The target is a phage tail assembly protein, with this sequence: MSEVKNEAVEQAAVQAEESKMKLSKVYDFEGAKVSEIDFSGLENLTANDMIKANKVLNTSGNVTVLPETNLEYTLVIAASATDYPIEFYKQLAPRDAIKVKNRVTSFFFGEE

The starting design was a 70-residue minibinder: SRKENEAQLAEILRLIKQLPPEIQELYYQQLAELKSFLEIAGEPEEAQEKFAAIVLKAIRDRAREKIAAQ

Computed backbone of the complex, before any changes:
């Protein structure tokens, strides 16, 4: 029992750390310093979140094979899944914006 | 692995030739974006290969679905 509980606690801690993504620099947003993003909220996405993100993509006129790999689509999903609004994600440096994109894409397709 | 990703890419290229030319172009753009964005993100090579494997599988699956629907 205690060995199994220790492994479960260790596994939960590993999973919690895996939901966090470090940024390449510290951003100042609404008076707070932001250097990592917690993407655990991706597990709580709804179909309505996806419909809204898809509407943003359609309004921009982008044609894409895989919406789930599109930068604009994935940043809208990130805003829906986290406590940060789309304005935060739009200010990210290119490297960090693409890291967010890839993290969201991996959630949709990445059973690994 | 790099070899597995190269094989998947070859399969995708074979599949998309069965689609109309304007649709093929969307797939070529998708593949070019994958390569470009991986280079910009600057992740270690192993992480790049794992992510590429995920996206290439999704592209292949979508191409198969598109072919089956026409």
């Amino acid at each position: 029992m205690s060995e199994v509980k220790n492994e479960a606690v260790e596994q939960a801690a590993v999973q919690a750390e895996e939901s966090k993504m470090k940024l390449s620099k510290v951003y100042d947003f609404e008076g707070a310093k932001v250097s990592e993003i917690d993407f655990s909220g991706l597990e709580n996405l709804t179909a309505n979140d996806m419909i809204k993100a898809n509407k943003v993509l359609n309004t921009s006129g982008n044609v894409t094979v895989l919406p789930e790999t599109n930068l604009e689509y994935t940043l809208v999903i990130a805003a829906s899944a986290t406590d940060y609004p789309i304005e935060f994600y739009k200010q990210l440096a290119p490297r960090d914006a693409i890291k967010v994109k890839n993290r969201v894409t991996s959630f949709f397709f990445g059973e690994e | 692995s790099r070899k597995e990703n190269e094989a998947q890419l070859a399969e995708i290229l074979r599949l998309i030739k069965q689609l109309p030319p304007e649709i093929q172009e969307l797939y070529y753009q998708q593949l070019a974006e994958l390569k470009s964005f991986l280079e910009i993100a600057g992740e270690p090579e192993e992480a790049q290969e794992k992510f590429a494997a995920i996206v290439l599988k999704a592209i292949r699956d979508r191409a198969r679905e598109k072919i089956a629907a026409q």

All structures and binding outcomes here are computed predictions, with no affinity measurements behind them.

The first design carried A41G in binder helix 2, where the alanine only grazed target R95, I98, K99 and N102. Predicted affinity was far lower, so the start remained the incumbent. The variant could not be placed reliably on the target. Glycine is a poor helix former, and it may have loosened this stretch of the binder.

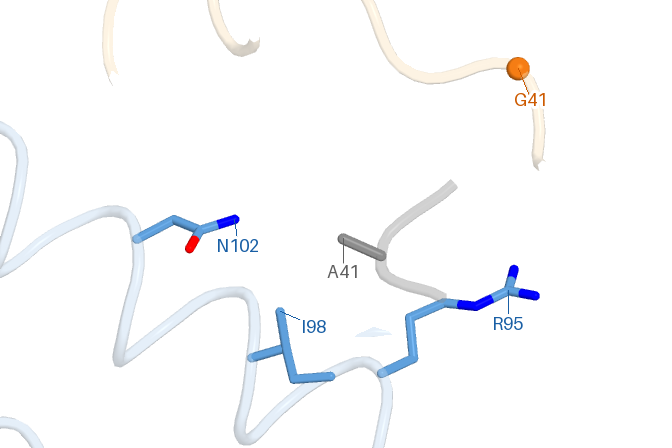
A41G laid onto the earlier design's pose, with the old side chain gray, the new residue orange and target R95, I98 and N102 blue. The close-ups each come from a single predicted structure, whose polar contacts are dashed; a bond that most other predictions lack is treated as absent in the text.

F51M, in binder helix 3, replaced a phenylalanine that rested against target N102 and T105. This design came out ahead in the prediction and became the incumbent. Methionine kept only the N102 contact, but binder V55 now met target T69 and binder A58 met target L66. A flexible side chain may have let the helix settle more closely.

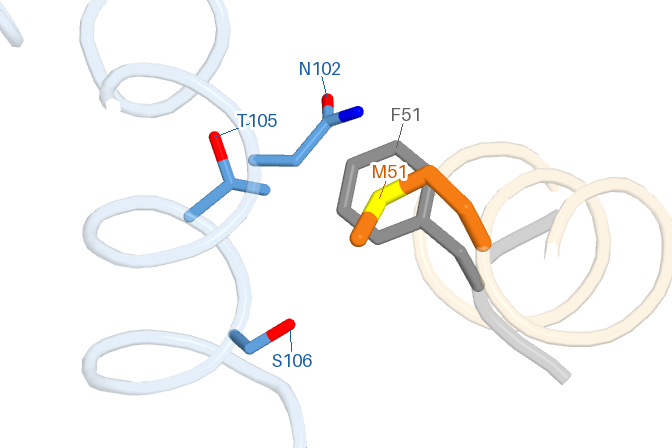
F51M beside target N102, T105 and S106.

I59Q put a polar amide in place of a helix 3 isoleucine that leaned on target L66. The variant was expected to be a much weaker binder and was dropped. No dependable binding arrangement emerged, which suggests that this spot needed a hydrophobic group, whether to cover the target leucine or to support the binder's fold.

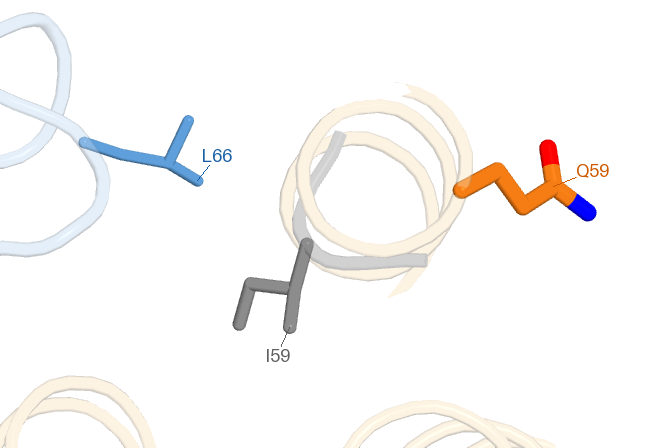
I59Q laid onto the earlier design's pose, next to target L66.

A32I enlarged a helix 2 alanine that had no consistent contact with the target. Predicted affinity was essentially unchanged, and the incumbent stayed. Isoleucine found no lasting partner either, so the position probably lay outside the interface.

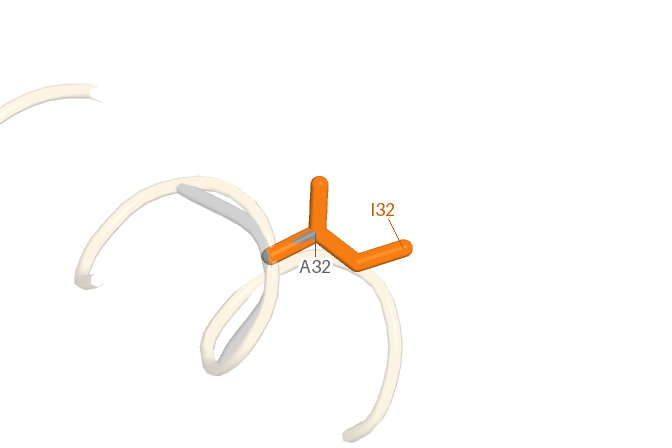
A32I, with no target residue close enough to be drawn.

Next door, E33L removed the charge of a glutamate that lightly brushed target T69. It came out behind in the prediction and was not kept. Leucine made no stable target contact, and binder Q30 lost its hydrogen bond to the backbone of target L66. A branched hydrophobic side chain with nothing to rest on may have suited this spot poorly.

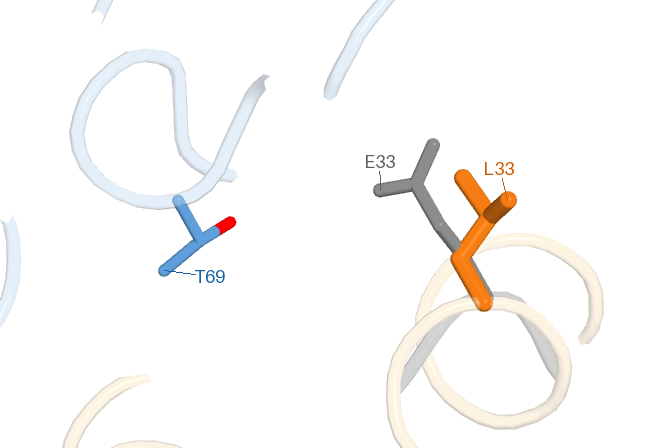
E33L near target T69.

F37D swapped an aromatic ring on helix 2, lying against target I98 and K101, for a short acid. Predicted affinity was higher, making F51M+F37D the incumbent. Aspartate kept both contacts and added a salt bridge to K101. Binder E33 and E43 also formed salt bridges, with target K101 and K99 respectively, and binder M51 reached target T105. Meanwhile, binder Q30 lost hydrogen bonds to target T64 and the L66 backbone, and binder A41 came away from target I98. Pairing charges with the target's lysines likely outweighed those losses.

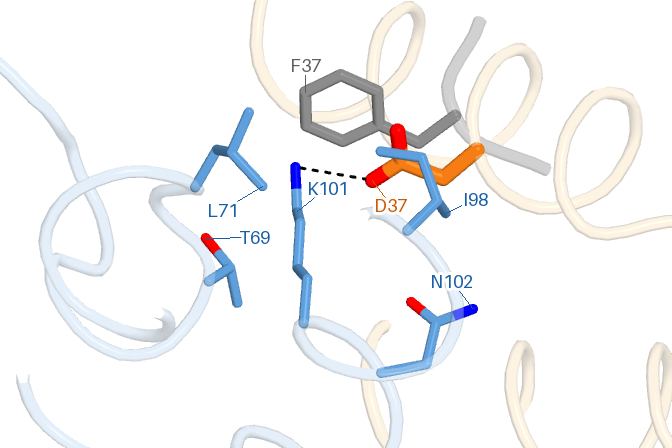
F37D among target T69, L71, I98, K101 and N102.

Y27F removed the hydroxyl from a helix 2 tyrosine that sat against target V65. The result was expected to be a stronger binder, and the incumbent became F51M+F37D+Y27F. The ring still met target V65, now joined there by binder L26 and Q30, and Q30 regained its hydrogen bond to target T64. A purely nonpolar ring plausibly suited the valine better and let its neighbours close in on this target loop.

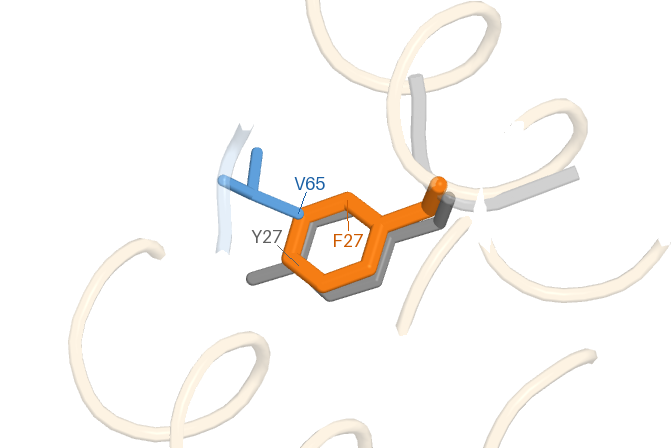
Y27F beside target V65.

M51V put a short, branched side chain where the binder's methionine spanned target N102 and T105. The prediction placed it behind the incumbent, which stayed. Valine touched only N102, although binder E43 gained packing against target K99. It probably lacked the reach to fill the space, and it is also less comfortable in a helix than methionine.

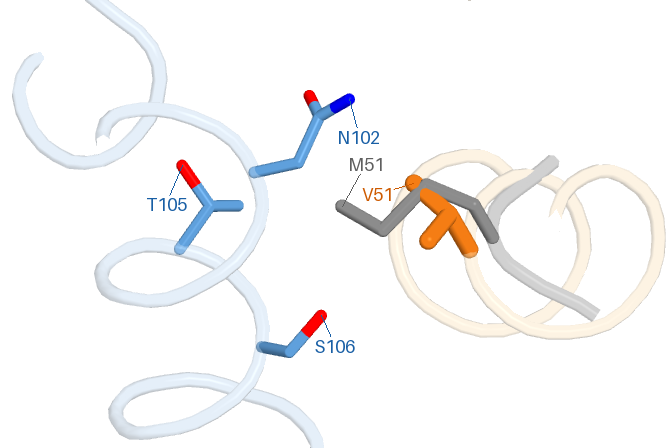
M51V with target N102, T105 and S106.

I54A trimmed a helix 3 isoleucine nestled against target S106, F109 and G110. Predicted affinity fell sharply, so isoleucine was retained. Alanine held on to F109 alone, and binder I40 lost contact with target P94. Removing so much nonpolar bulk likely left a gap beside the target's aromatic ring.

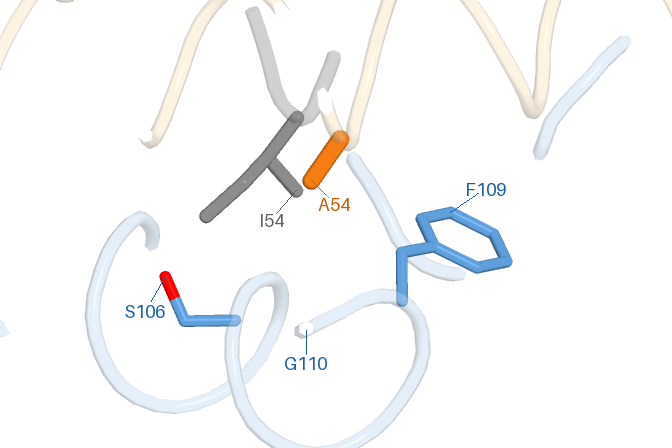
I54A facing target S106, F109 and G110.

M51S tried a small polar residue in place of the methionine lying across target N102 and T105. This design was expected to be a weaker binder and was set aside. Serine had no persistent target contact, and binder D37 no longer packed against target K101. As with valine, the side chain was probably too short, even though serine could in principle hydrogen bond with these polar neighbours.

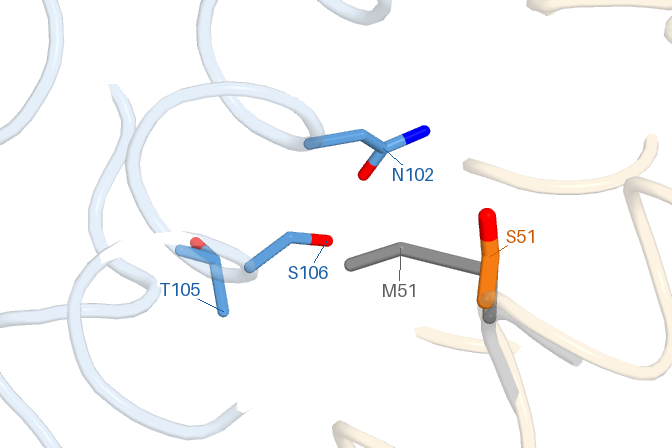
M51S with target N102, T105 and S106.

A58I added bulk to a helix 3 alanine tucked against target L66 and F109. Predicted affinity was lower, and alanine stayed. Isoleucine touched the same residues, and binder R62 gained a salt bridge to target E68. However, binder Q30 lost its hydrogen bond to target T69, and binder D37 its packing against target K101. The larger group may have nudged the binder out of a snug fit.

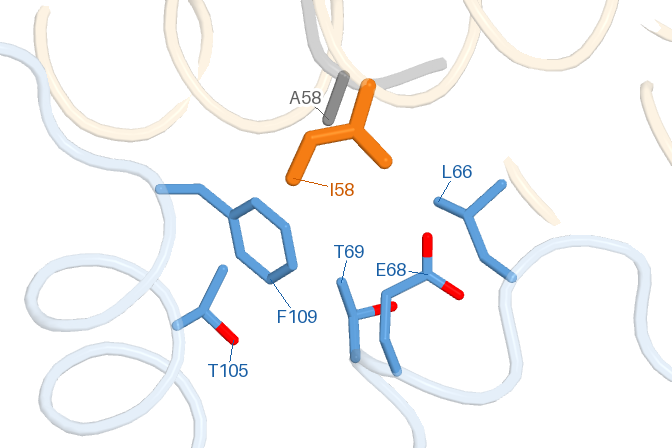
A58I among target L66, E68, T69, T105 and F109.

K66L changed a lysine on binder helix 3 that just skimmed target V65. The prediction was about level with the incumbent, so the mutation was not carried forward. Leucine made equally faint contact, while binder A58 lost touch with target L66. The position seemed too peripheral for added hydrophobicity to pay.

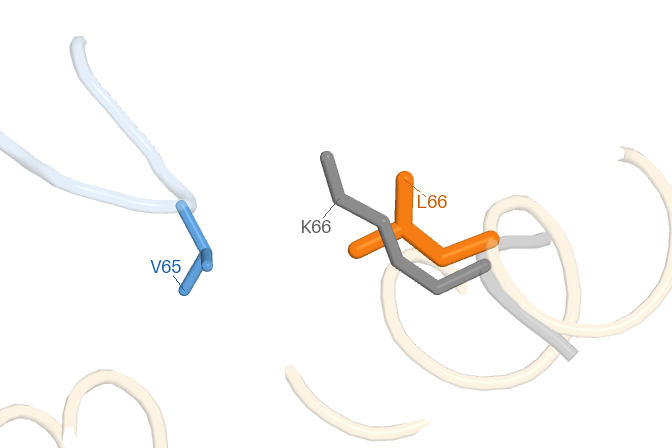
K66L near target V65.

Q30K replaced a helix 2 glutamine that hydrogen bonded to target T64 and T69 and lay against V65 and L66. Predicted affinity hardly moved, and glutamine was kept. Lysine engaged only T69, through a hydrogen bond and packing, and binder D37 lost its packing against target K101. Glutamine's network apparently mattered less than its extent suggested.

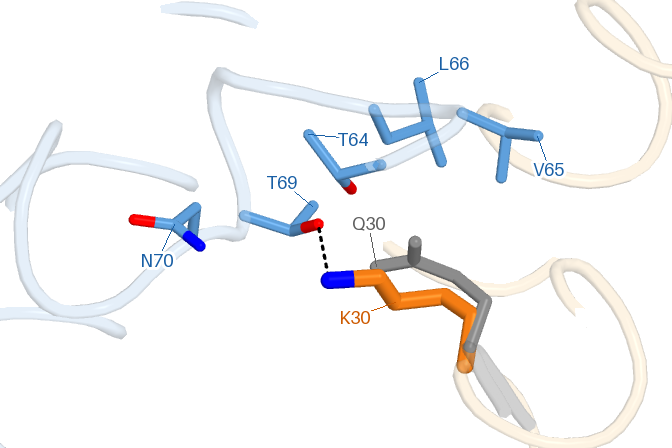
Q30K with target T64, V65, L66, T69 and N70.

M51F restored the starting phenylalanine where methionine contacted target N102 and T105. The two designs came out about even in the prediction, leaving methionine in place. The ring met the same target residues, while binder I40 lost target P94. Methionine's earlier advantage may have depended on the background, which had since acquired F37D+Y27F; here either long side chain served.

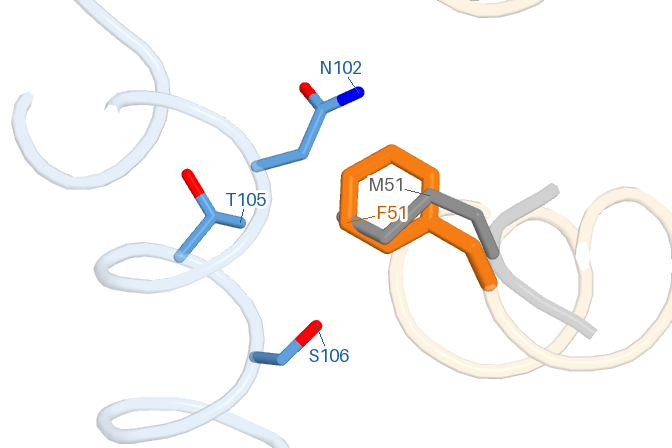
M51F with target N102, T105 and S106.

V55N introduced an amide at a helix 3 valine that made only glancing contact with target T105. It came out far behind in the prediction and was discarded. Asparagine loosely approached target T69, K101, N102 and T105. Binder Q30 regained its hydrogen bond to the target L66 backbone, but binder E33, M51 and I59 lost their respective contacts with target K101, T105 and L66. Partly burying a polar group without good partners was a likely cost.

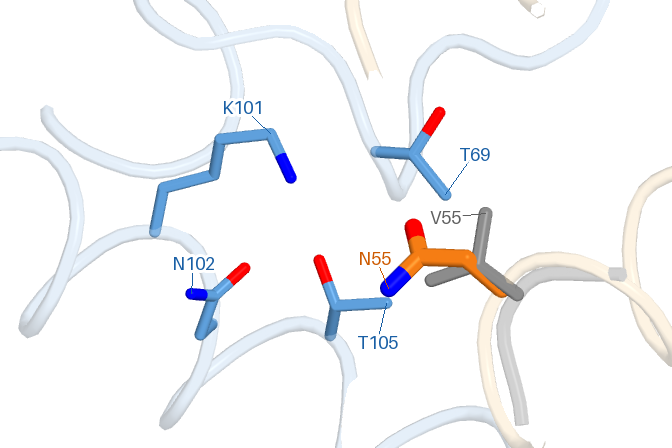
V55N among target T69, K101, N102 and T105.

Q30M placed a nonpolar chain where the binder's glutamine bonded to target T64 and T69 and touched V65 and L66. Expected binding was much the same, and the incumbent held. Methionine kept the packing without the hydrogen bonds. Binder K66 settled against target V65, while binder D37 lost packing with target K101, and binder A58 and I59 with target L66. Together with Q30K, this suggested that several long side chains could fit.

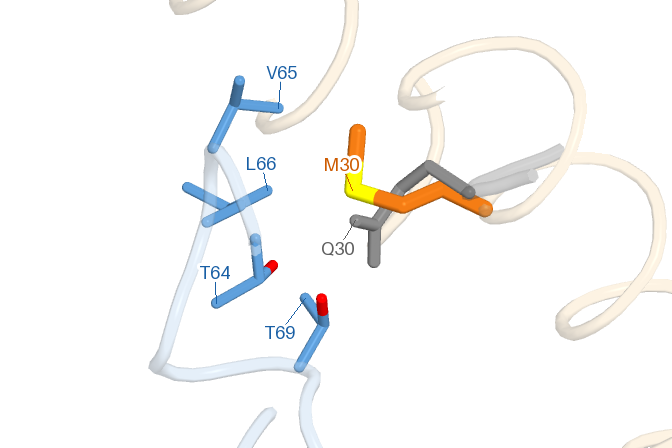
Q30M with target T64, V65, L66 and T69.

E33M removed the binder glutamate that by now formed a salt bridge with target K101. The prediction showed no real difference, so glutamate remained. Methionine lay against target T69 instead, and binder D37 lost its packing against K101. The new contact may have offset the missing charge pair. Leucine had made no such contact, though it was tried in an earlier background.

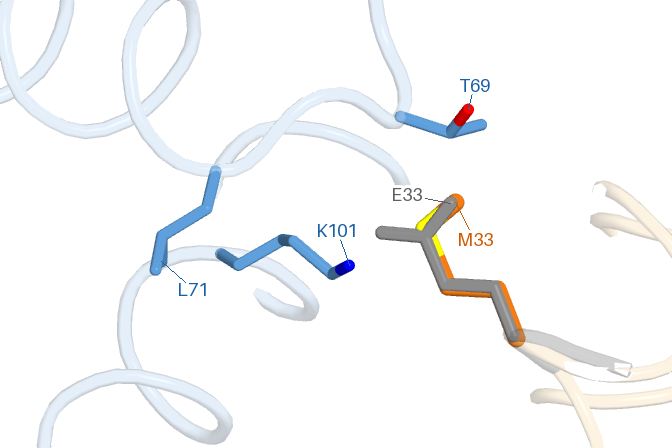
E33M near target T69, L71 and K101.

I40H put a polar ring in place of a helix 2 isoleucine that covered target P94 and I98. Predicted affinity was lower, and the mutation was rejected. Histidine only grazed target R95 and I98, and binder E33 and E43 lost their salt bridges to target K101 and K99. Isoleucine probably matched this nonpolar patch better and helped keep the nearby charges aligned.

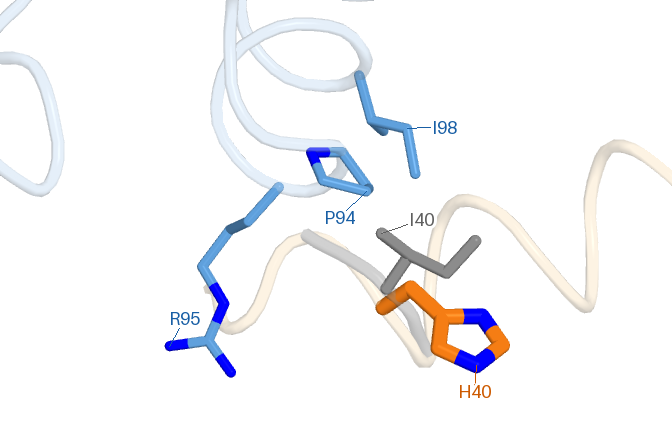
I40H beside target P94, R95 and I98.

R62Y replaced a helix 3 arginine that lay along target V65 and L66 and hydrogen bonded to the V65 backbone. This variant was expected to be a far weaker binder, so arginine stayed. Tyrosine preserved the packing but not the hydrogen bond. Binder L26 and Q30 also came off target V65, and Q30 lost its bond to target T64. Arginine likely pinned the target loop where helix 2 could meet it.

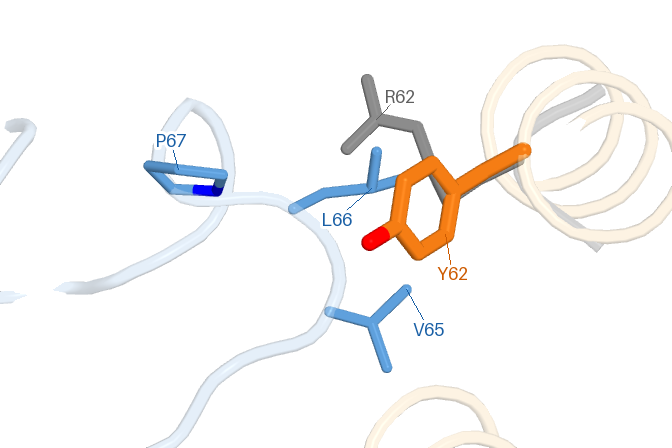
R62Y with target V65, L66 and P67.

The best design overall was Y27F+F37D+M51 in place of the starting tyrosine and phenylalanines, that is, Y27F+F37D+F51M. Its interface was confidently modelled, and its predicted affinity was far higher than the start's. Its sequence was: SRKENEAQLAEILRLIKQLPPEIQELFYQQLAELKSDLEIAGEPEEAQEKMAAIVLKAIRDRAREKIAAQ

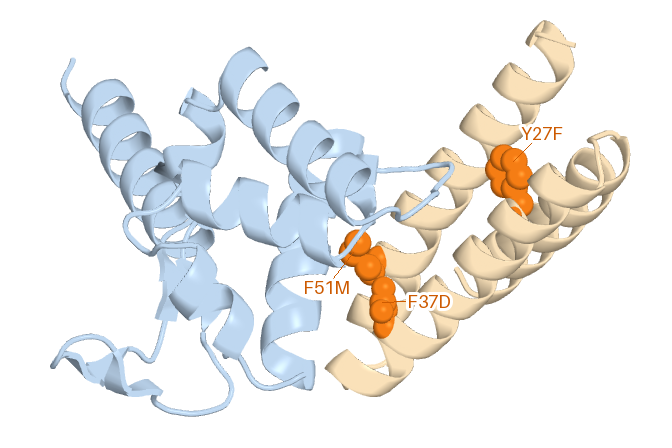
The whole final complex, with the target pale blue, the binder pale orange and the side chains that differ from the start as orange spheres.

Against the target's V63 to L66 loop, the predictions favored nonpolar cover from binder L26, F27 and I59, with R62 bonding to the loop's backbone. Around target F109, they favored a bulky hydrophobe at binder position 54 and a small alanine at 58. Along the target's P94 to T105 stretch, they favored binder I40 on the nonpolar patch, acids facing the lysines (D37 in particular, alongside E33 and E43), and methionine or phenylalanine at 51.

Binder positions 30, 32 and 66 tolerated the replacements tried, and 33 accepted methionine. The binder changes to avoid, according to the predictions, were polar groups at 40, 55 or 59, short side chains at 51 or 54, extra bulk at 58, leucine at 33, glycine at 41 and tyrosine at 62. Even binder A41 and V55, which scarcely met the target, were predicted to be well worth keeping.